Mutations in a minibinder against the ubiquinol-cytochrome c reductase iron-sulfur subunit

The target is the ubiquinol-cytochrome c reductase iron-sulfur subunit from Alphaproteobacteria.

Target sequence: MSETESKEPSRRDFIYVATAAAGTITTAAAIWPLIDQMNPSADVQALSSIEVDVADVEPGSQITIKWLGKPVFIRRRTEEEIQAARAVDLETLPDPLSDNKNKPNTDASDENRTLDEAGEWLVMVGVCTHLGCVPLAEAGDFNGWFCPCHGSHYDTAGRIRKGPAPKNLIVPKAEFIEDLIIKLG

Starting binder sequence: GEFNYKEYYEENPEYYEEMNEFMQNVIRNVEEDGSYTYTDDDGTTYEFSEEEFEQMYEQYQQMQEEYNQ

All structures and mutation effects described here come from computational prediction, and none is measured.

The first mutant carries Y57→F, in helix 3 of the binder, and predicted affinity is essentially unchanged. Neither ring keeps a steady contact with the target, so the hydroxyl appears dispensable, although the pose shifts. The starting sequence remains the working design.

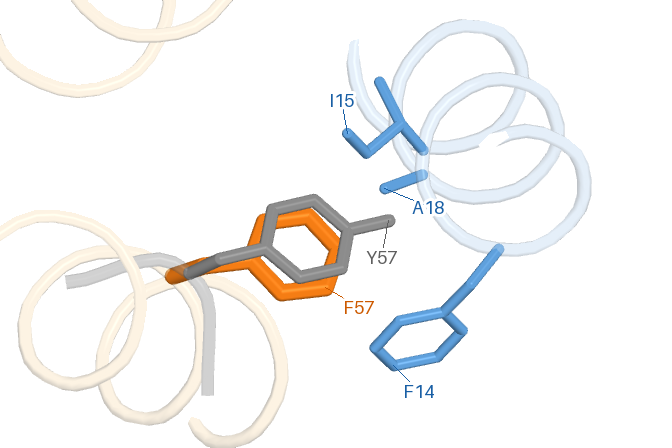
Y57→F near target F14, I15 and A18, with the old binder laid onto the new pose; in the close-ups the old side chain is gray, the new one orange and target residues blue. Here and below, any dashes link polar atoms that lie close in one sampled model; some don't hold up in repeat predictions, and the text doesn't count them.

With M19→Q, in helix 2, predicted affinity rises. Methionine and glutamine both rest against target C149. The pose shifts, and binder F22 loses its own contact with that cysteine. Glutamine offers similar reach with a polar tip, but the contacts do not explain the gain. This mutant becomes the working design.

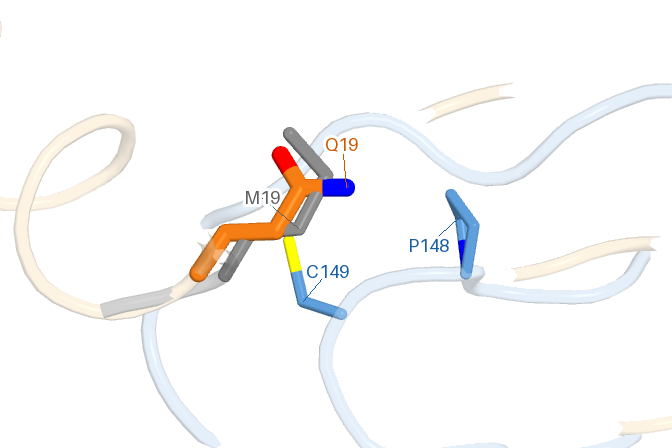
M19→Q with target P148 and C149.

Combining Y15→L in helix 2 with E66→D in helix 3 gives a large predicted gain. Y15 lies against target L131 and G132, and leucine keeps both while also reaching C133. Binder position 66 has no lasting target contact as either acid. The pose moves again: binder Y8 picks up target V127, binder E18 trades packing against L131 and H150 for C149, and binder F22 moves from H150 to F146. A compact hydrophobic side chain at 15 may let the helix settle better against this loop, though the effects of the two mutations cannot be separated. Both enter the working design.

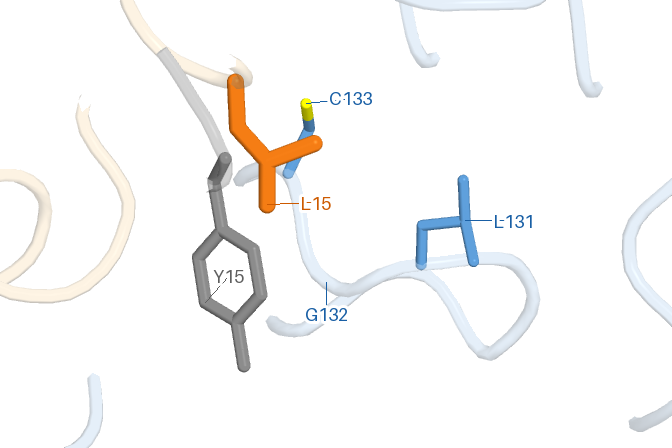
Y15→L with target L131, G132 and C133.

Predicted affinity falls sharply with Y46→H, in strand 2. The tyrosine sits against target F146 and G151. Histidine keeps these contacts and adds packing and a hydrogen bond with target H153, while binder Q19 gains contact with P148. The added contacts do not account for a loss. Possibly the smaller, more polar ring is a poorer partner for F146. Y46 stays.

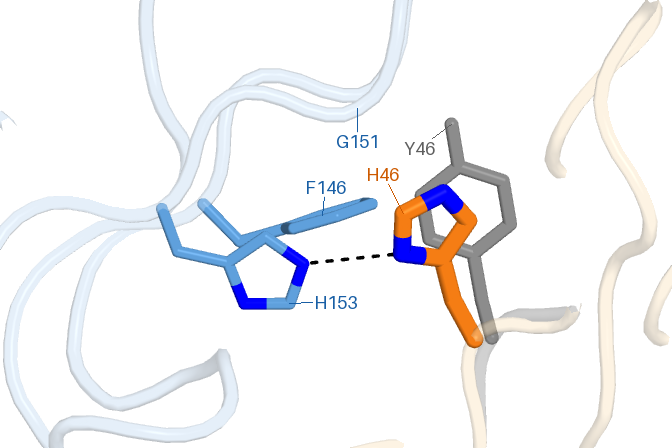
Y46→H with target F146, G151 and H153, the old binder laid onto the new pose.

E31→K, in helix 2, lowers predicted affinity. Neither side chain touches the target consistently, so the contacts offer no explanation. The charge reversal could act through the binder's own fold or through longer-range electrostatics. The working design keeps E31.

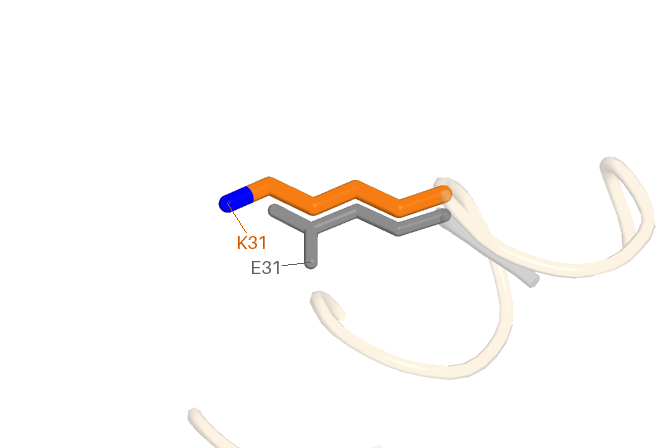
E31→K, with no target residue close enough to be drawn.

The next mutant pairs F3→R, in the N-terminal loop, with Q59→E, in helix 3, and predicted affinity is much lower. In the working design, F3 covers target T64, I65, K66, K70 and P71. Q59 lies against target L136 and A137 and hydrogen bonds to the A137 backbone. The mutant cannot be placed reliably on the target, so its new contacts are unknown. Arginine would bring positive charge beside the target lysines, and glutamate would lose the amide's ability to donate a hydrogen bond. Either could matter, and neither is kept.

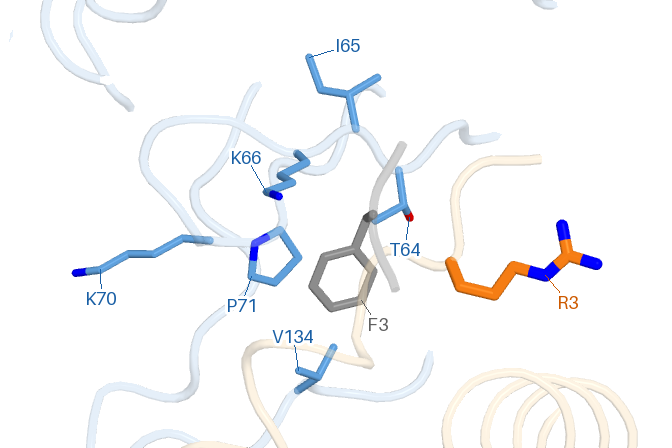
F3→R with target T64, I65, K66, K70, P71 and V134, the mutant laid onto the earlier design's pose.

L15→S together with Q59→V produces a large predicted loss. Serine hydrogen bonds to the backbone of target L131 but gives up the leucine's packing along L131, G132 and C133. Valine touches target P148 in place of the glutamine's contacts with L136 and A137, and the binder adopts a different pose. Both side chains are shorter and may leave their sites poorly filled, but this pair does not show how much each contributes. The working design is unchanged.

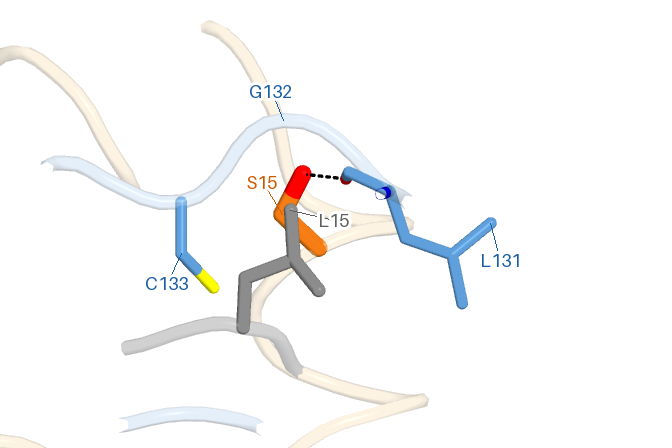
L15→S with target L131, G132 and C133.

For Q55→N, in helix 3, predicted affinity increases. Glutamine only leans against target E138, whereas asparagine keeps that contact and adds a hydrogen bond to the E138 backbone. Removing one methylene seems to put the amide at a better distance from the main chain of this loop. N55 joins the working design.

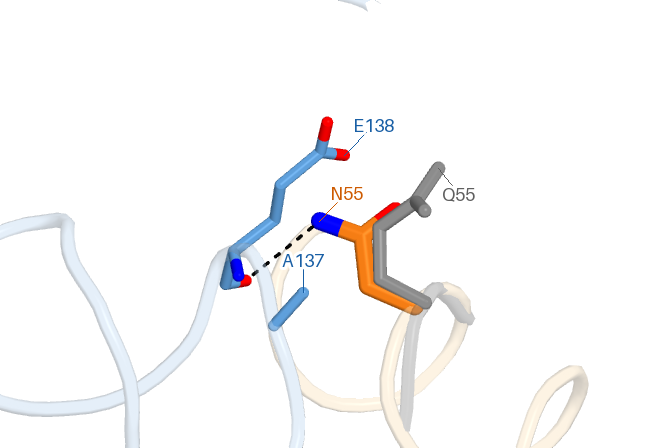
Q55→N with target A137 and E138.

When Y8→R in helix 1 is combined with L15→H, predicted affinity decreases steeply. Y8 nestles among target P71, V127 and V134 and hydrogen bonds to the G132 backbone, while L15 covers the adjoining stretch from L131 to C133. The prediction finds no dependable placement for the mutant. Charged or polar groups probably suit this largely nonpolar surface poorly, although the loss cannot be assigned to either mutation alone. Y8 and L15 are retained.

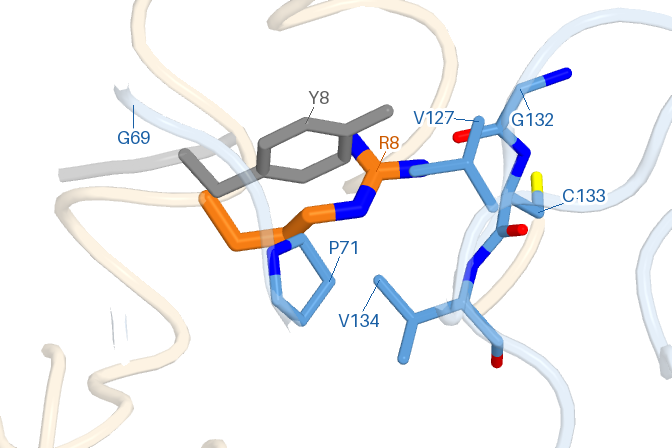
Y8→R with target G69, P71, V127, G132, C133 and V134, the mutant laid onto the earlier design's pose.

Q19→D brings a large drop in predicted affinity. In the current pose, glutamine only grazes target P148 and C149. Aspartate brushes these as well as C133 and V134. Binder Y9 loses its packing against C133 and V134 and its hydrogen bond to the V134 backbone, while binder Q59 gains a hydrogen bond to the P135 backbone. A short, charged side chain may be hard to accommodate where the longer, neutral methionine and glutamine both fit, and it appears to disturb Y9. Q19 stays.

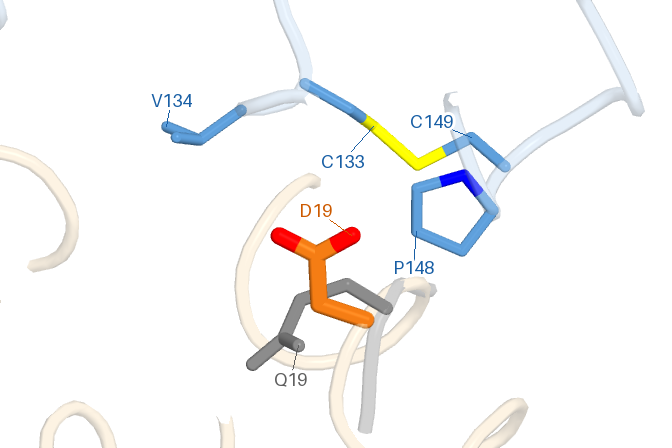
Q19→D with target C133, V134, P148 and C149, the old binder laid onto the new pose.

With F22→W, in helix 2, predicted affinity is far lower. Both rings contact target F146 and P148. Elsewhere, binder M56 loses contact with F146, and binder N55 gains a hydrogen bond to E138. The bulkier indole may crowd the methionine away from the target ring they share. The working design keeps F22.

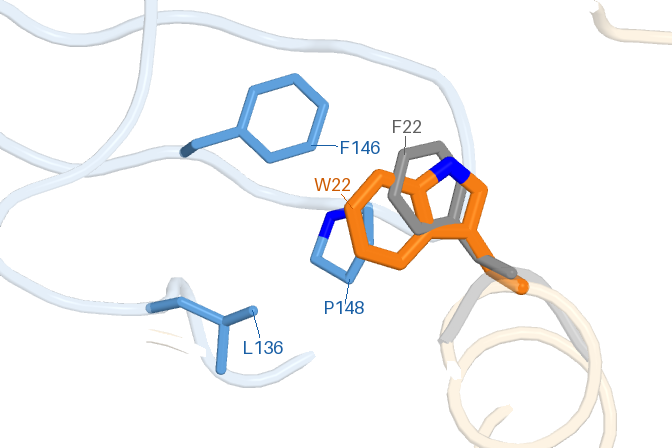
F22→W with target L136, F146 and P148, the old binder laid onto the new pose.

Predicted affinity falls a long way with Y9→L, in helix 1. The tyrosine lies over target C133 and V134 and hydrogen bonds to the V134 backbone, whereas leucine holds no stable contact. As the pose shifts, binder Y8 loses V127, L15 loses L131, and E18 loses its hydrogen bond to target H150. Hydrophobicity alone seems insufficient here, and the tyrosine's reach and hydroxyl probably help hold the neighboring residues in place. Y9 is retained.

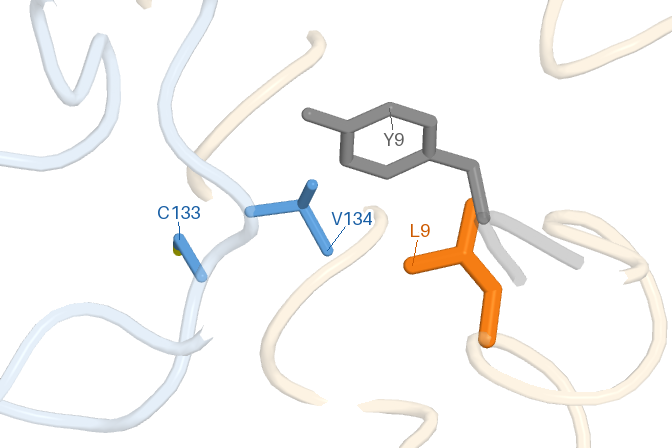
Y9→L with target C133 and V134.

Q59→R results in a large predicted loss. Arginine still touches target L136, but it hydrogen bonds to the backbone of V134 and P135 instead of A137. Binder N55 loses its packing and backbone hydrogen bond at E138, bonding to that residue's side chain instead. Binder E52 gains contact with A139, and F3 loses I65. The longer side chain seems to change how helix 3 meets the target loop, and its new bonds do not compensate. Q59 stays.

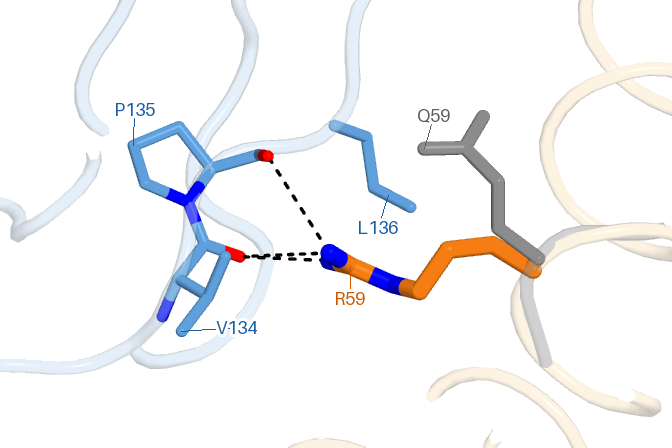
Q59→R with target V134, P135 and L136, the old binder laid onto the new pose.

On its own, Q59→V also lowers predicted affinity greatly. Valine again contacts target P148, giving up L136, A137 and the backbone hydrogen bond. The pose shifts: binder F22 leaves F146 and P148 for H150, Y8 loses V127, and F3 and E18 gain V134 and L131, respectively. This mutation could therefore account for the earlier loss alongside L15→S, leaving the serine's effect unresolved. With arginine apparently too long and valine short and nonpolar, glutamine seems to match the distance to the A137 backbone, and it remains in the working design.

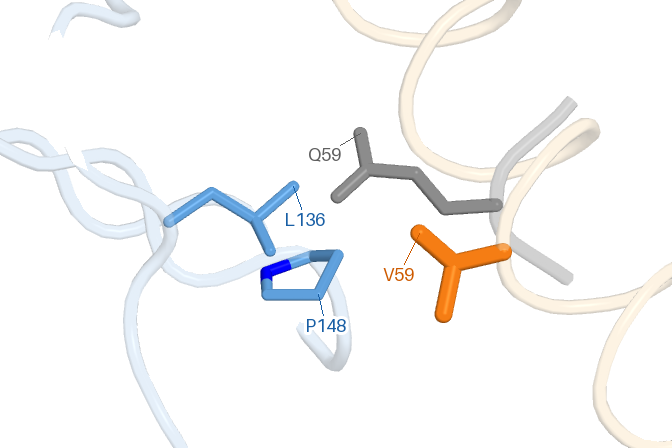
Q59→V with target L136 and P148, the old binder laid onto the new pose.

A mutant with E7→D in helix 1 and E52→R in helix 3 has lower predicted affinity. Aspartate preserves the glutamate's salt bridge with target K66. Arginine keeps the hydrogen bond from position 52 to the target G140 backbone, and adds packing and a hydrogen bond with N143. These contacts do not explain the decrease, and either mutation could be responsible. Neither is carried forward.

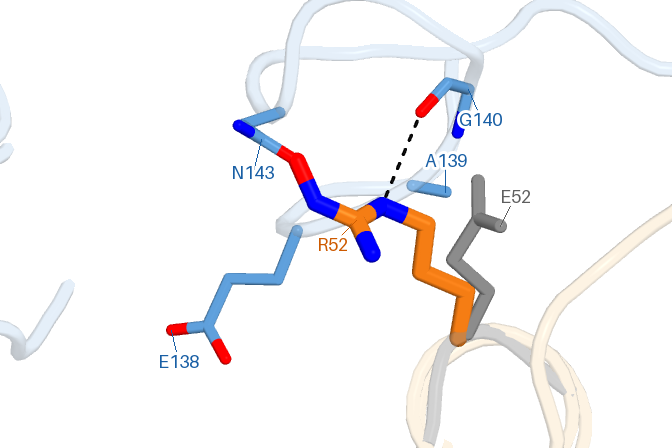
E52→R with target E138, A139, G140 and N143, the old binder laid onto the new pose.

The best design overall carries Y15→L, M19→Q, Q55→N and E66→D. Its predicted affinity is much higher than that of the starting binder, and its interface is modelled with confidence.

Final binder sequence: GEFNYKEYYEENPELYEEQNEFMQNVIRNVEEDGSYTYTDDDGTTYEFSEEEFENMYEQYQQMQEDYNQ

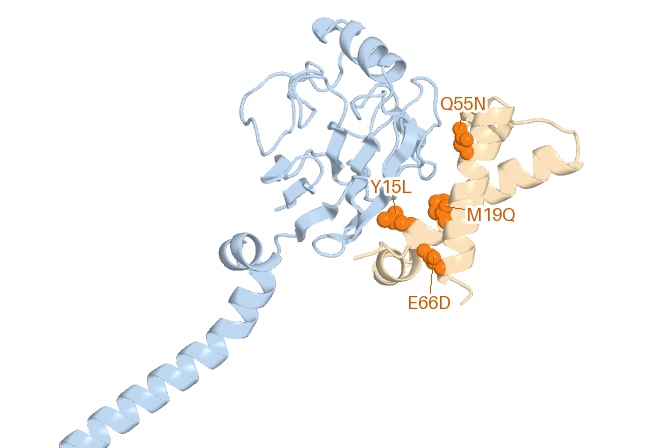
The whole final complex, with the target pale blue, the binder pale orange and the side chains that differ from the start as orange spheres.

For this target, the predictions favor hydrophobic coverage combined with hydrogen bonds to exposed loop backbone. At the binder's N-terminal end, aromatic F3 covers the target strands around K66 and P71, G1 pairs with the K66 backbone, and acidic E7 forms a salt bridge with that lysine. Binder Y5, Y8 and Y9 gather around target V134, with Y8 and Y9 bonding to the G132 and V134 backbone. Compact, nonpolar L15 lies along target L131 to C133, and E18 bonds to target H150. The evidence is direct for tyrosine at 9, while the preferences at 3, 8 and 15 rest on paired mutations.

Target F146 is surrounded by binder F22, Y46, F48 and M56, and the predictions favor phenylalanine over tryptophan at 22 and tyrosine over histidine at 46. Neutral amides of suitable length do best elsewhere: glutamine at 19, asparagine at 55 for the target E138 backbone, and glutamine at 59 for the A137 backbone. They argue against aspartate at 19, leucine at 9, arginine or valine at 59, and lysine at 31, even though that position lies away from the target. Extra hydrogen bonds alone are a poor guide, since several mutants gain them while predicted affinity falls.